Interviewer: The target is large ribosomal subunit protein eL20, or part of it: MKAYRASGTFRSGKRDQPFTLDLVAEDDTDAENRVFSNFGSRHGTPRRFVRIESLETINPSKSTAPVVVAHFRGSATSEEE

The starting antibody Fv, numbered sequentially along each chain, is: VH: QVQLVQSGAEVKKPGSSVKVSCKASGGFLFFRSGSWVRQAPGQGLEWMGWISFHLGEPNYAQKFQGRVIITADESSNTAYMELNSLKSEDTAVYYCAKLRYFIWLWGGEKKKEIKIIWGQGTMVTVSS VL: DIVLTQTPLSLPVSLGDQASISCRSSQSMLHVDGSTYFHWYLQKPGQSPKLLIYKVSKRDSGVPDRFSGSGSGTDFTLKISRVEAEDLGVYFCSQYLNGKSSTFGAGTKLELK

The two are predicted to dock like this:
């Protein structure tokens, strides 16, 4: 599992809006799929209106996203012990 | 549109070092990787190396291993290529290159474009 | 290291001719995601390389339909159905494999007879 930072645009009302999303995924393909799923019913944006324009693996310590913190702080805590 | 703007031409003496910069504008969040490529006069394109912006795991061509250092500064949206122990054979135009991502869904299928965007090039001349 | 071998290195043509350029890879170009990130570039004198064909056969925006790419595995071909003056220059094949090193062919100079 790796930490990813995705960015791009999504349609909100009449306008495209930028997004940045930190997430945990196994690989690039899994990360892409999770980004599209995140925007479905949660944001009221059909997946066809989401475009990913950047997807990068990141150092997990550089993220404050709850899902990244929860996943990798458990691992870091294990290493300390 | 992402554009890559490189530092200006340089004239160097053998044995010295050069550090070429490459600034991305128009979308710094469109940063997946940075590559460096050179072209000696009358010659083909020669890949030098690349780095993942966040992983910090550079991958250098064997020919340049030990002489090239590729770095990036996220805060300035700038990548750097430093080439040490310069020789006359290092006279070339040096290009930076970045991946441009565009991923969307069409008819339930994932569509992906990955293209390379090139900087304008930086002439480095190594002469006595 | 992956080696890309282009043939021919020089291709003299008349305007209106069909042209064909081959590129052979020392290893399979199939990416783990099932795509082949194999590309063709044109470089004119004094300019940076310009993308023509990406992912084997897809034309970049603004590239005329007289350019076509094909191939799989280790063997790839760029074809120009009717050469125009603006097509003259040096053509490079290139590969991108799973975030690893990129390599380029030595180039094919398309020039008038």
């Amino acid at each position: 599992m790796k930490a990813y930072r995705a960015s791009g645009t999504f349609r909100s009302g009449k306008r495209d809006q930028p997004f940045t999303l930190d997430l945990v995924a196994e690989d690039d393909t899994d990360a892409e799929n999770r980004v599209f799923s995140n925007f479905g019913s949660r944001h009221g944006t059909p997946r066809r209106f989401v475009r990913i324009e950047s997807l990068e693996t990141i150092n997990p310590s550089k993220s404050t996203a709850p899902v990244v913190v929860a996943h990798f702080r458990g691992s870091a805590t294990s290493e300390e012990e | 549109q992402v554009q890559l703007v490189q530092s200006g031409a340089e004239v160097k003496k053998p044995g010295s070092s050069v550090k070429v910069s490459c600034k991305a504008s128009g979308g710094f969040l469109f940063f997946r990787s940075g590559s460096w490529v050179r072209q000696a006069p009358g010659q083909g394109l020669e890949w030098m190396g690349w780095i993942s912006f966040h992983l910090g795991e550079p991958n250098y061509a064997q020919k340049f291993q030990g002489r090239v250092i590729i770095t990036a500064d996220e805060s300035s949206n700038t990548a750097y290529m430093e080439l040490n122990s310069l020789k006359s054979e290092d006279t070339a135009v040096y290009y930076c290159a970045k991946l441009r991502y565009f991923i969307w869904l069409w008819g339930g299928e994932k569509k992906k474009e990955i293209k390379i965007i090139w900087g304008q090039g930086t002439m480095v001349t190594v002469s006595s | 290291d992956i080696v890309l071998t282009q043939t021919p290195l020089s291709l003299p043509v008349s305007l209106g001719d069909q042209a064909s350029i081959s590129c052979r890879s020392s290893q399979s170009m199939l990416h783990v995601d099932g795509s082949t990130y194999f590309h063709w570039y044109l470089q004119k004198p004094g300019q940076s390389p310009k993308l023509l064909i990406y992912k084997v056969s897809k034309r970049d925006s603004g590239v005329p339909d007289r350019f076509s790419g094909s191939g799989s595995g280790t063997d790839f071909t760029l074809k120009i159905s009717r050469v125009e003056a603006e097509d003259l220059g040096v053509y490079f094949c290139s590969q991108y494999l799973n975030g690893k090193s990129s390599t380029f062919g030595a180039g094919t100079k398309l020039e008038l007879k």

Designer: All structures and changes in binding here are a computational model's predictions, not measurements.

Interviewer: What happens with heavy-chain F31H and I103D?

Designer: F31 has no lasting contact, while I103, in CDR-H3, rests against target E32, F36 and I52 and pairs its backbone with I52. Predicted affinity falls sharply. The mutant cannot be placed reliably, but a carboxylate probably suits neither that hydrophobic patch nor the acidic E32.

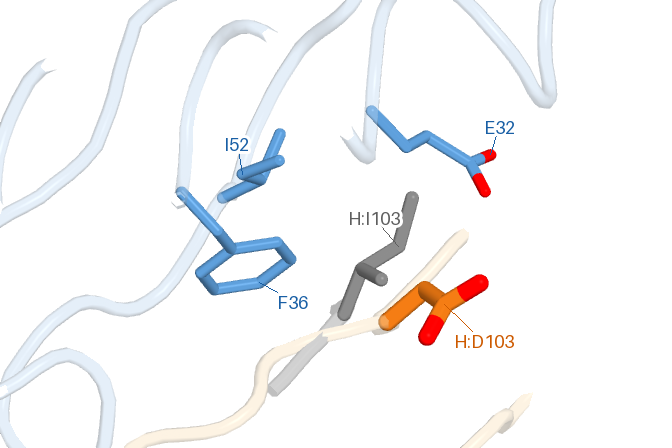
Heavy-chain I103D overlaid on the template's pose near target E32, F36 and I52, with the old side chain gray, the new one orange and target residues blue. Only one of the repeated predictions is pictured each time, with dashes for its possible hydrogen bonds; only those that persist from model to model count as bonds in the text.

Interviewer: And heavy-chain R32K with Y101R?

Designer: R32 grazes target E56, and Y101 lies lightly along the target strand from I52 to L55. This is a poorer predicted binder. Its pose is uncertain, so no particular contact explains the loss.

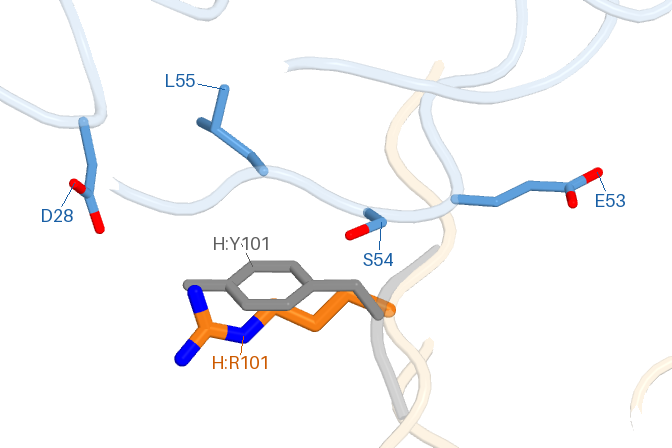
Heavy-chain Y101R near target D28, E53, S54 and L55.

Interviewer: How about heavy-chain R32P and H54N?

Designer: Besides R32's light touch on target E56, this replaces H54's contact with target I58. The pair is predicted to be tolerated. N54 hydrogen-bonds to target R5 and S7, and heavy-chain S52 to target E56, while P32 makes no lasting contact and heavy-chain L55 leaves target T57. Gains and losses may cancel, and the template stays.

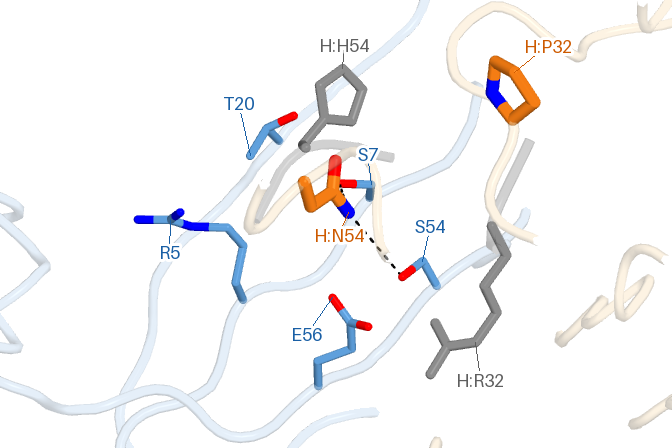
Heavy-chain H54N and R32P near target R5, S7 and E56, with the template overlaid on the new pose.

Interviewer: What do heavy-chain F31L and L105F do?

Designer: F31 has no steady partner, and L105 sits against target F36 and R47. Predicted affinity is essentially unchanged, so neither is kept. L31 is equally unengaged and F105 meets the same residues, suggesting room for a ring there.

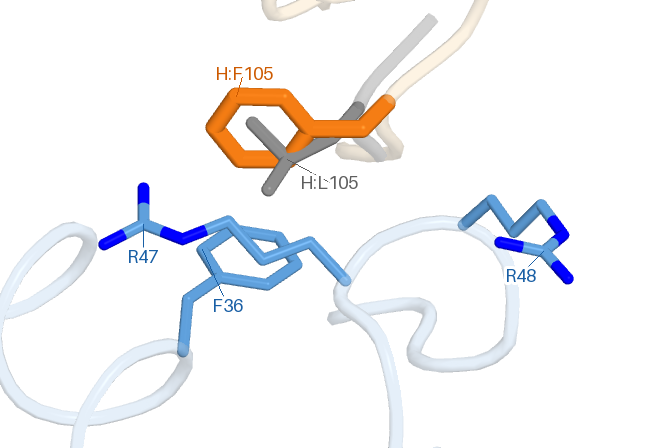
Heavy-chain L105F beside target F36, R47 and R48.

Interviewer: Suppose heavy-chain H54K is combined with Y101R?

Designer: H54 leans on target I58, and Y101 skims the target's I52 to L55. The combination is predicted to be damaging, and no dependable pose emerges. Both mutants with R101 fare poorly, which casts suspicion on arginine there without isolating it.

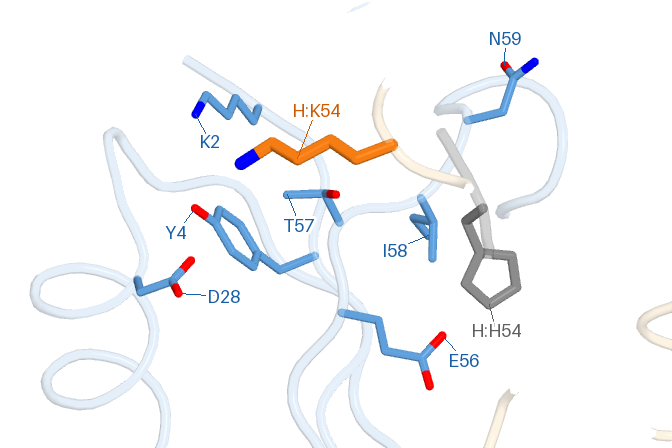
Heavy-chain H54K overlaid on the template's pose near target E56, T57, I58 and N59.

Interviewer: What about heavy-chain F31Y and F53Y?

Designer: Neither phenylalanine touches the target consistently. Predicted affinity falls. Each ring gains only a hydroxyl, yet the binder's placement becomes uncertain, and the contacts offer no explanation.

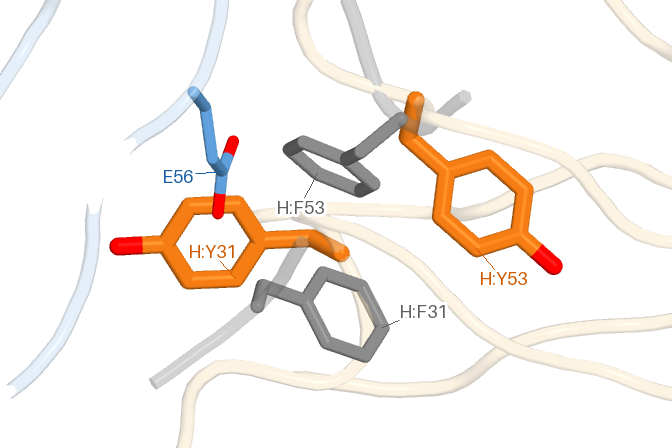
Heavy-chain F31Y and F53Y overlaid on the template's pose near target E56.

Interviewer: And heavy-chain H54N with L105Y?

Designer: H54 contacts target I58, and L105 contacts target F36 and R47. The mutant is a better predicted binder and becomes the template. N54 hydrogen-bonds to target E56 and the backbone of T57, nestles against T57 and I58, and pairs its backbone with N59. Y105 keeps leucine's partners and adds a hydrogen bond to R47. An amide and a phenol may help by combining close fit with polar bonding, though their shares cannot be separated.

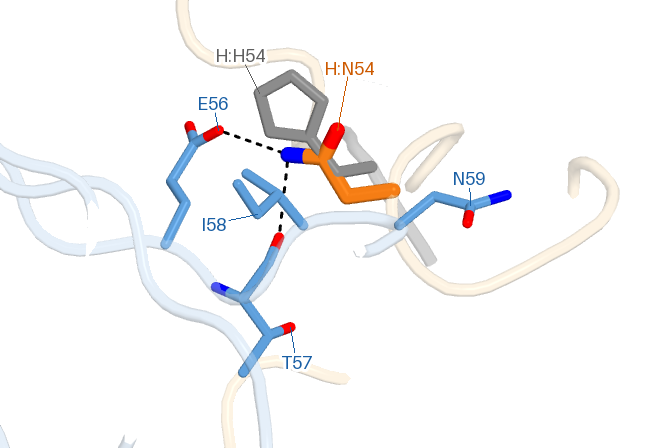
Heavy-chain H54N beside target E56, T57, I58 and N59.

Interviewer: How does heavy-chain W104Y with light-chain D33N compare?

Designer: W104 only brushes target F36, V50 and R51, and light-chain D33 brushes target T29. The pair is predicted to be damaging. Y104 settles against R51, but light-chain N33 has no steady contact, and heavy-chain N54 loses its backbone bond to target N59. Those losses may outweigh the gain.

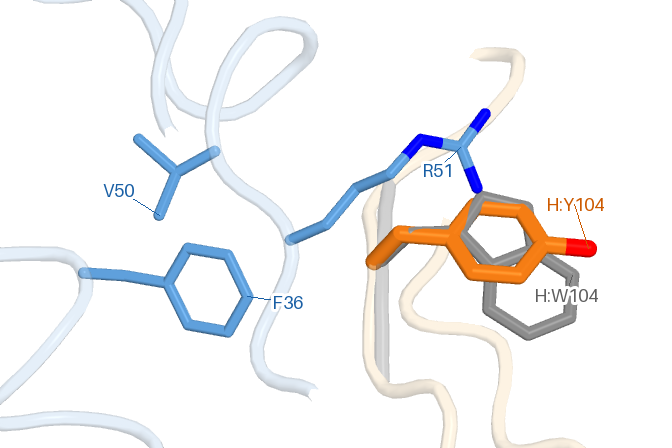
Heavy-chain W104Y near target F36, V50 and R51.

Interviewer: What comes of heavy-chain L29I and I103E?

Designer: L29 grazes target S7, while I103 lies against target E32, F36 and I52, backbone-bonded to I52. The result is a much poorer predicted binder with no reliable pose. Together with the aspartate mutant, it suggests this site rejects negative charge, although each carries a second substitution.

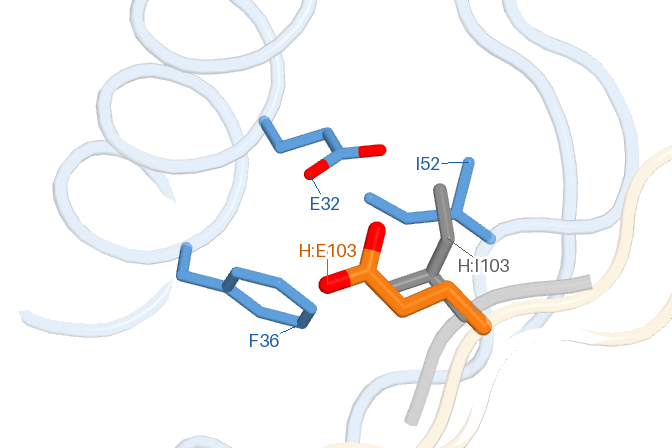
Heavy-chain I103E near target E32, F36 and I52.

Interviewer: And heavy-chain F30D with light-chain D33L?

Designer: F30 has no lasting contact, and light-chain D33 just reaches target T29. Predicted affinity drops. Light-chain L33 finds no partner, and heavy-chain D30 lands near target E56. Repulsion between those acids may contribute, even though heavy-chain R32 no longer sits near the like-charged target R5.

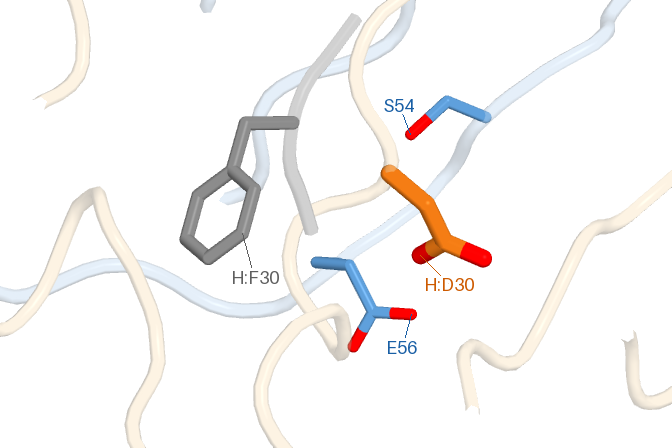
Heavy-chain F30D near target S54 and E56.

Interviewer: What about heavy-chain Y101K and K112G?

Designer: In this template Y101 rests on target S54 and L55, and K112 lies against target E32 in a salt bridge. These substitutions are predicted to be damaging. K101 only skims the target and G112 makes no steady contact, so losing both the ring's packing and the charge pair is the likely cost.

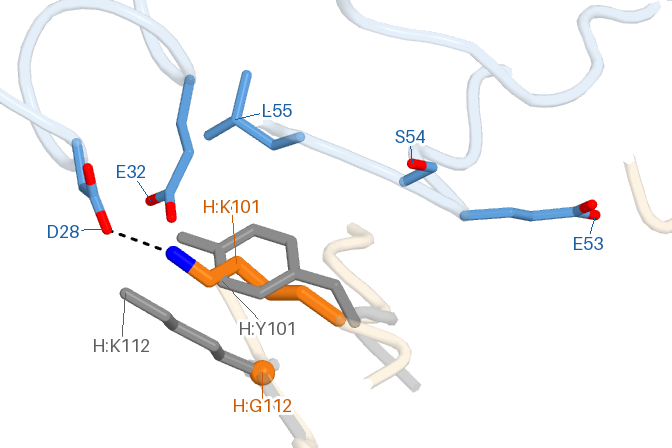
Heavy-chain Y101K and K112G near target E32, S54 and L55.

Interviewer: How do heavy-chain W104H and light-chain K100G fare?

Designer: W104 lightly touches target F36, V50 and R51, while light-chain K100 has no steady partner. Predicted affinity rises, and both enter the template. The new residues do little directly: H104 grazes V50 and R51, and G100 grazes target L55 and E56. However, heavy-chain Y101 now packs against target E32, and light-chain H31 contacts and hydrogen-bonds to target D28. Shedding bulk may let neighboring residues settle closer.

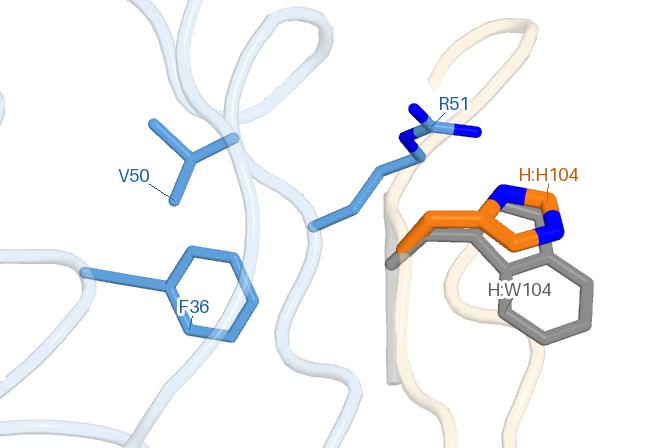
Heavy-chain W104H near target F36, V50 and R51.

Interviewer: And heavy-chain Y101I with light-chain L97Y?

Designer: Y101 now lies against target E32, S54 and L55, hydrogen-bonding to E32 and pairing backbones with S54. Light-chain L97 brushes target D28. This mutant is a poorer predicted binder. I101 retains only the packing on S54 and L55, and Y97 has no steady contact. Light-chain H31 and V32 also let go of target D28 and D27, respectively. Isoleucine lacks tyrosine's reach and hydroxyl, which may explain part of the loss.

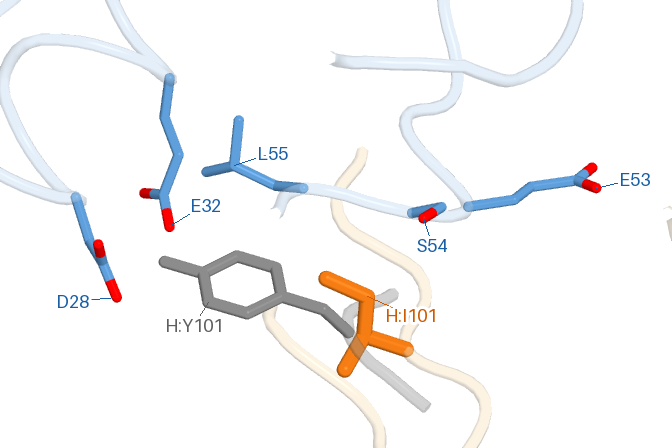
Heavy-chain Y101I near target E32, S54 and L55.

Interviewer: What happens with heavy-chain K112G and light-chain G100A?

Designer: K112 forms its salt bridge with target E32, and light-chain G100 skims target L55 and E56. Predicted affinity falls steeply, leaving no trustworthy pose. Both mutants with G112 do worse, consistent with that bridge mattering, though alanine might also crowd the light-chain loop or restrict its backbone.

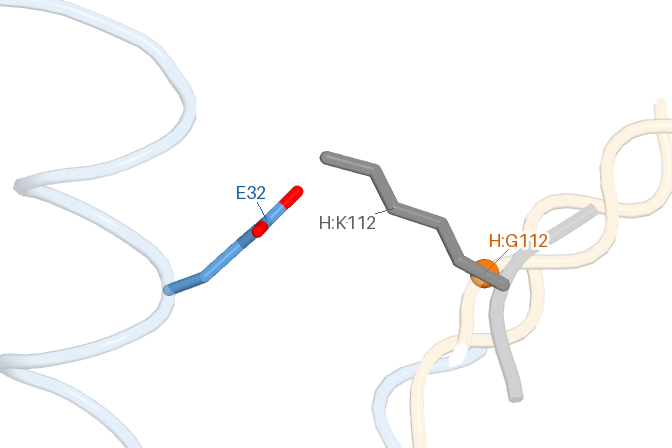
Heavy-chain K112G beside target E32.

Interviewer: How about heavy-chain R32Y and F102W?

Designer: R32 sits near the similarly charged target R5, and F102 rests on target R51 and E53. The pair is predicted to be tolerated, with no clear gain, so the template stands. Y32 packs against target S7 and S54 and hydrogen-bonds to T20. W102 keeps phenylalanine's partners, and heavy-chain W106 reaches target R51. Why the extra contacts bring no benefit is unclear.

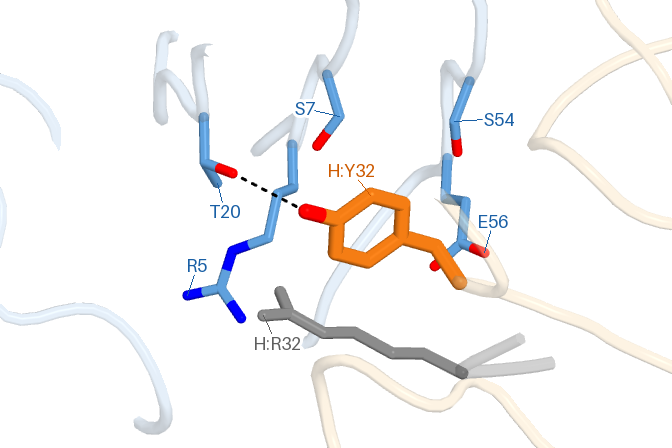
Heavy-chain R32Y near target R5, S7, T20 and S54.

Interviewer: And heavy-chain L55M with Y105W?

Designer: L55 contacts target I58, and Y105 contacts target F36 and R47. These are predicted to be damaging. M55 touches target T57 as well as I58, and W105 keeps the same partners, so the contacts don't explain it. Tryptophan may simply be too bulky there.

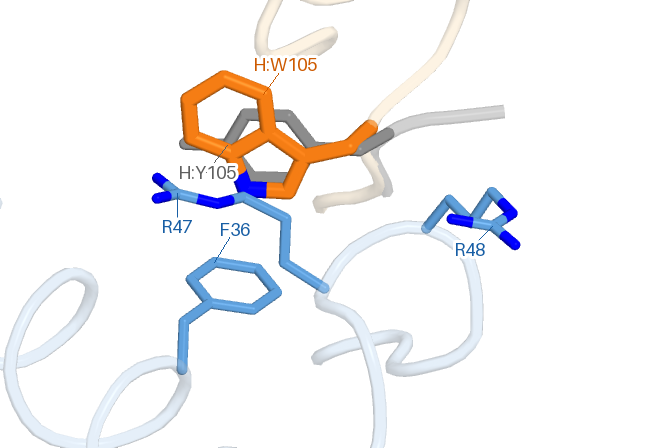
Heavy-chain Y105W beside target F36, R47 and R48.

Interviewer: What do heavy-chain F28P and I103A do?

Designer: F28 rests against target T9 and P18, its backbone hydrogen-bonded to target E53. I103 contacts target E32, F36 and I52 and pairs backbones with I52. The pair is predicted to be advantageous and is carried forward. P28 only grazes E53, and A103 keeps just the backbone bond, so lost packing hardly explains the gain. Proline may stiffen CDR-H1, or alanine may ease CDR-H3's fit. Position 103 apparently can do without bulk, so the acidic mutants more likely suffer from their charge.

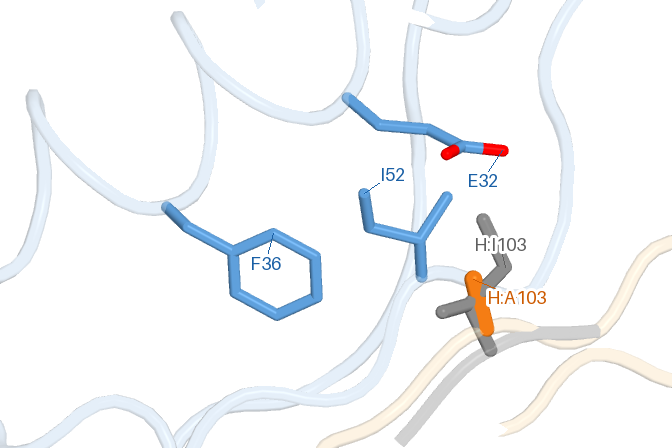
Heavy-chain I103A near target E32, F36 and I52.

Interviewer: And heavy-chain P28F with light-chain N98W?

Designer: P28 brushes target E53. Light-chain N98 lies against target D28 and hydrogen-bonds to its backbone and to target Y4. The mutant is a far poorer predicted binder. Heavy-chain F28 does not recover its earlier packing. W98 contacts and hydrogen-bonds to D28 but loses the bonds to Y4 and the D28 backbone, and light-chain Y96 stops packing against D28. The large ring may disrupt a polar network, though removing the proline could contribute too.

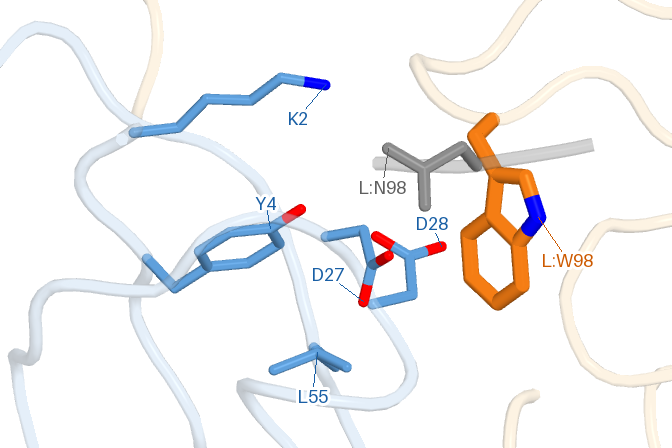
Light-chain N98W near target Y4, D27 and D28.

Interviewer: Which design is best overall?

Designer: The one carrying heavy-chain F28P, H54N, I103A, W104H and L105Y with light-chain K100G. It is a far better predicted binder than the start, with moderate confidence in its interface. Its sequence is: VH: QVQLVQSGAEVKKPGSSVKVSCKASGGPLFFRSGSWVRQAPGQGLEWMGWISFNLGEPNYAQKFQGRVIITADESSNTAYMELNSLKSEDTAVYYCAKLRYFAHYWGGEKKKEIKIIWGQGTMVTVSS VL: DIVLTQTPLSLPVSLGDQASISCRSSQSMLHVDGSTYFHWYLQKPGQSPKLLIYKVSKRDSGVPDRFSGSGSGTDFTLKISRVEAEDLGVYFCSQYLNGGSSTFGAGTKLELK

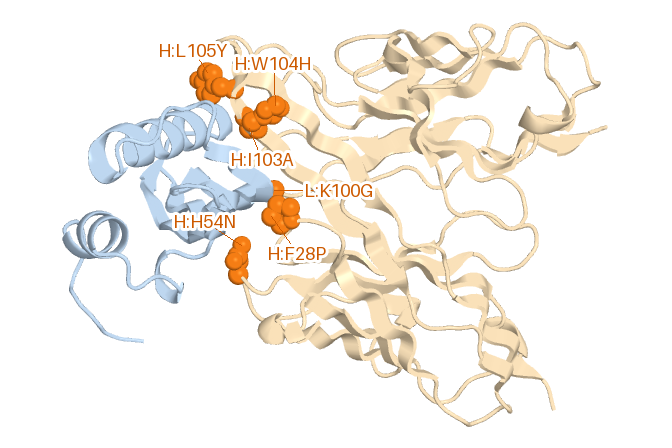
The final complex, with the target pale blue, the binder pale orange and side chains that differ from the start as orange spheres.

Interviewer: What does this target want from a binder?

Designer: The predictions favor CDR-H3 lying along the target strand around I52, with a small, uncharged residue at heavy-chain 103 keeping the backbone bond. Around it, they favor heavy-chain Y101 bonding to target E32, a ring at 102 against target R51 and E53, a compact histidine at 104, and Y105 against target F36 and R47. Heavy-chain K110 and K112 supply positive charge for target E32, and the amide of heavy-chain N54 bonds to target E56.

On the light chain, they favor hydrogen-bonding side chains at H31, Y96 and N98 around target D28, with N98 also reaching target Y4, and glycine at 100.

They disfavor acids at heavy-chain 103 or 30, replacing heavy-chain Y101 or K112, and tryptophan at heavy-chain 105 or light-chain 98. Every substitution comes paired with another, so these preferences remain inferences.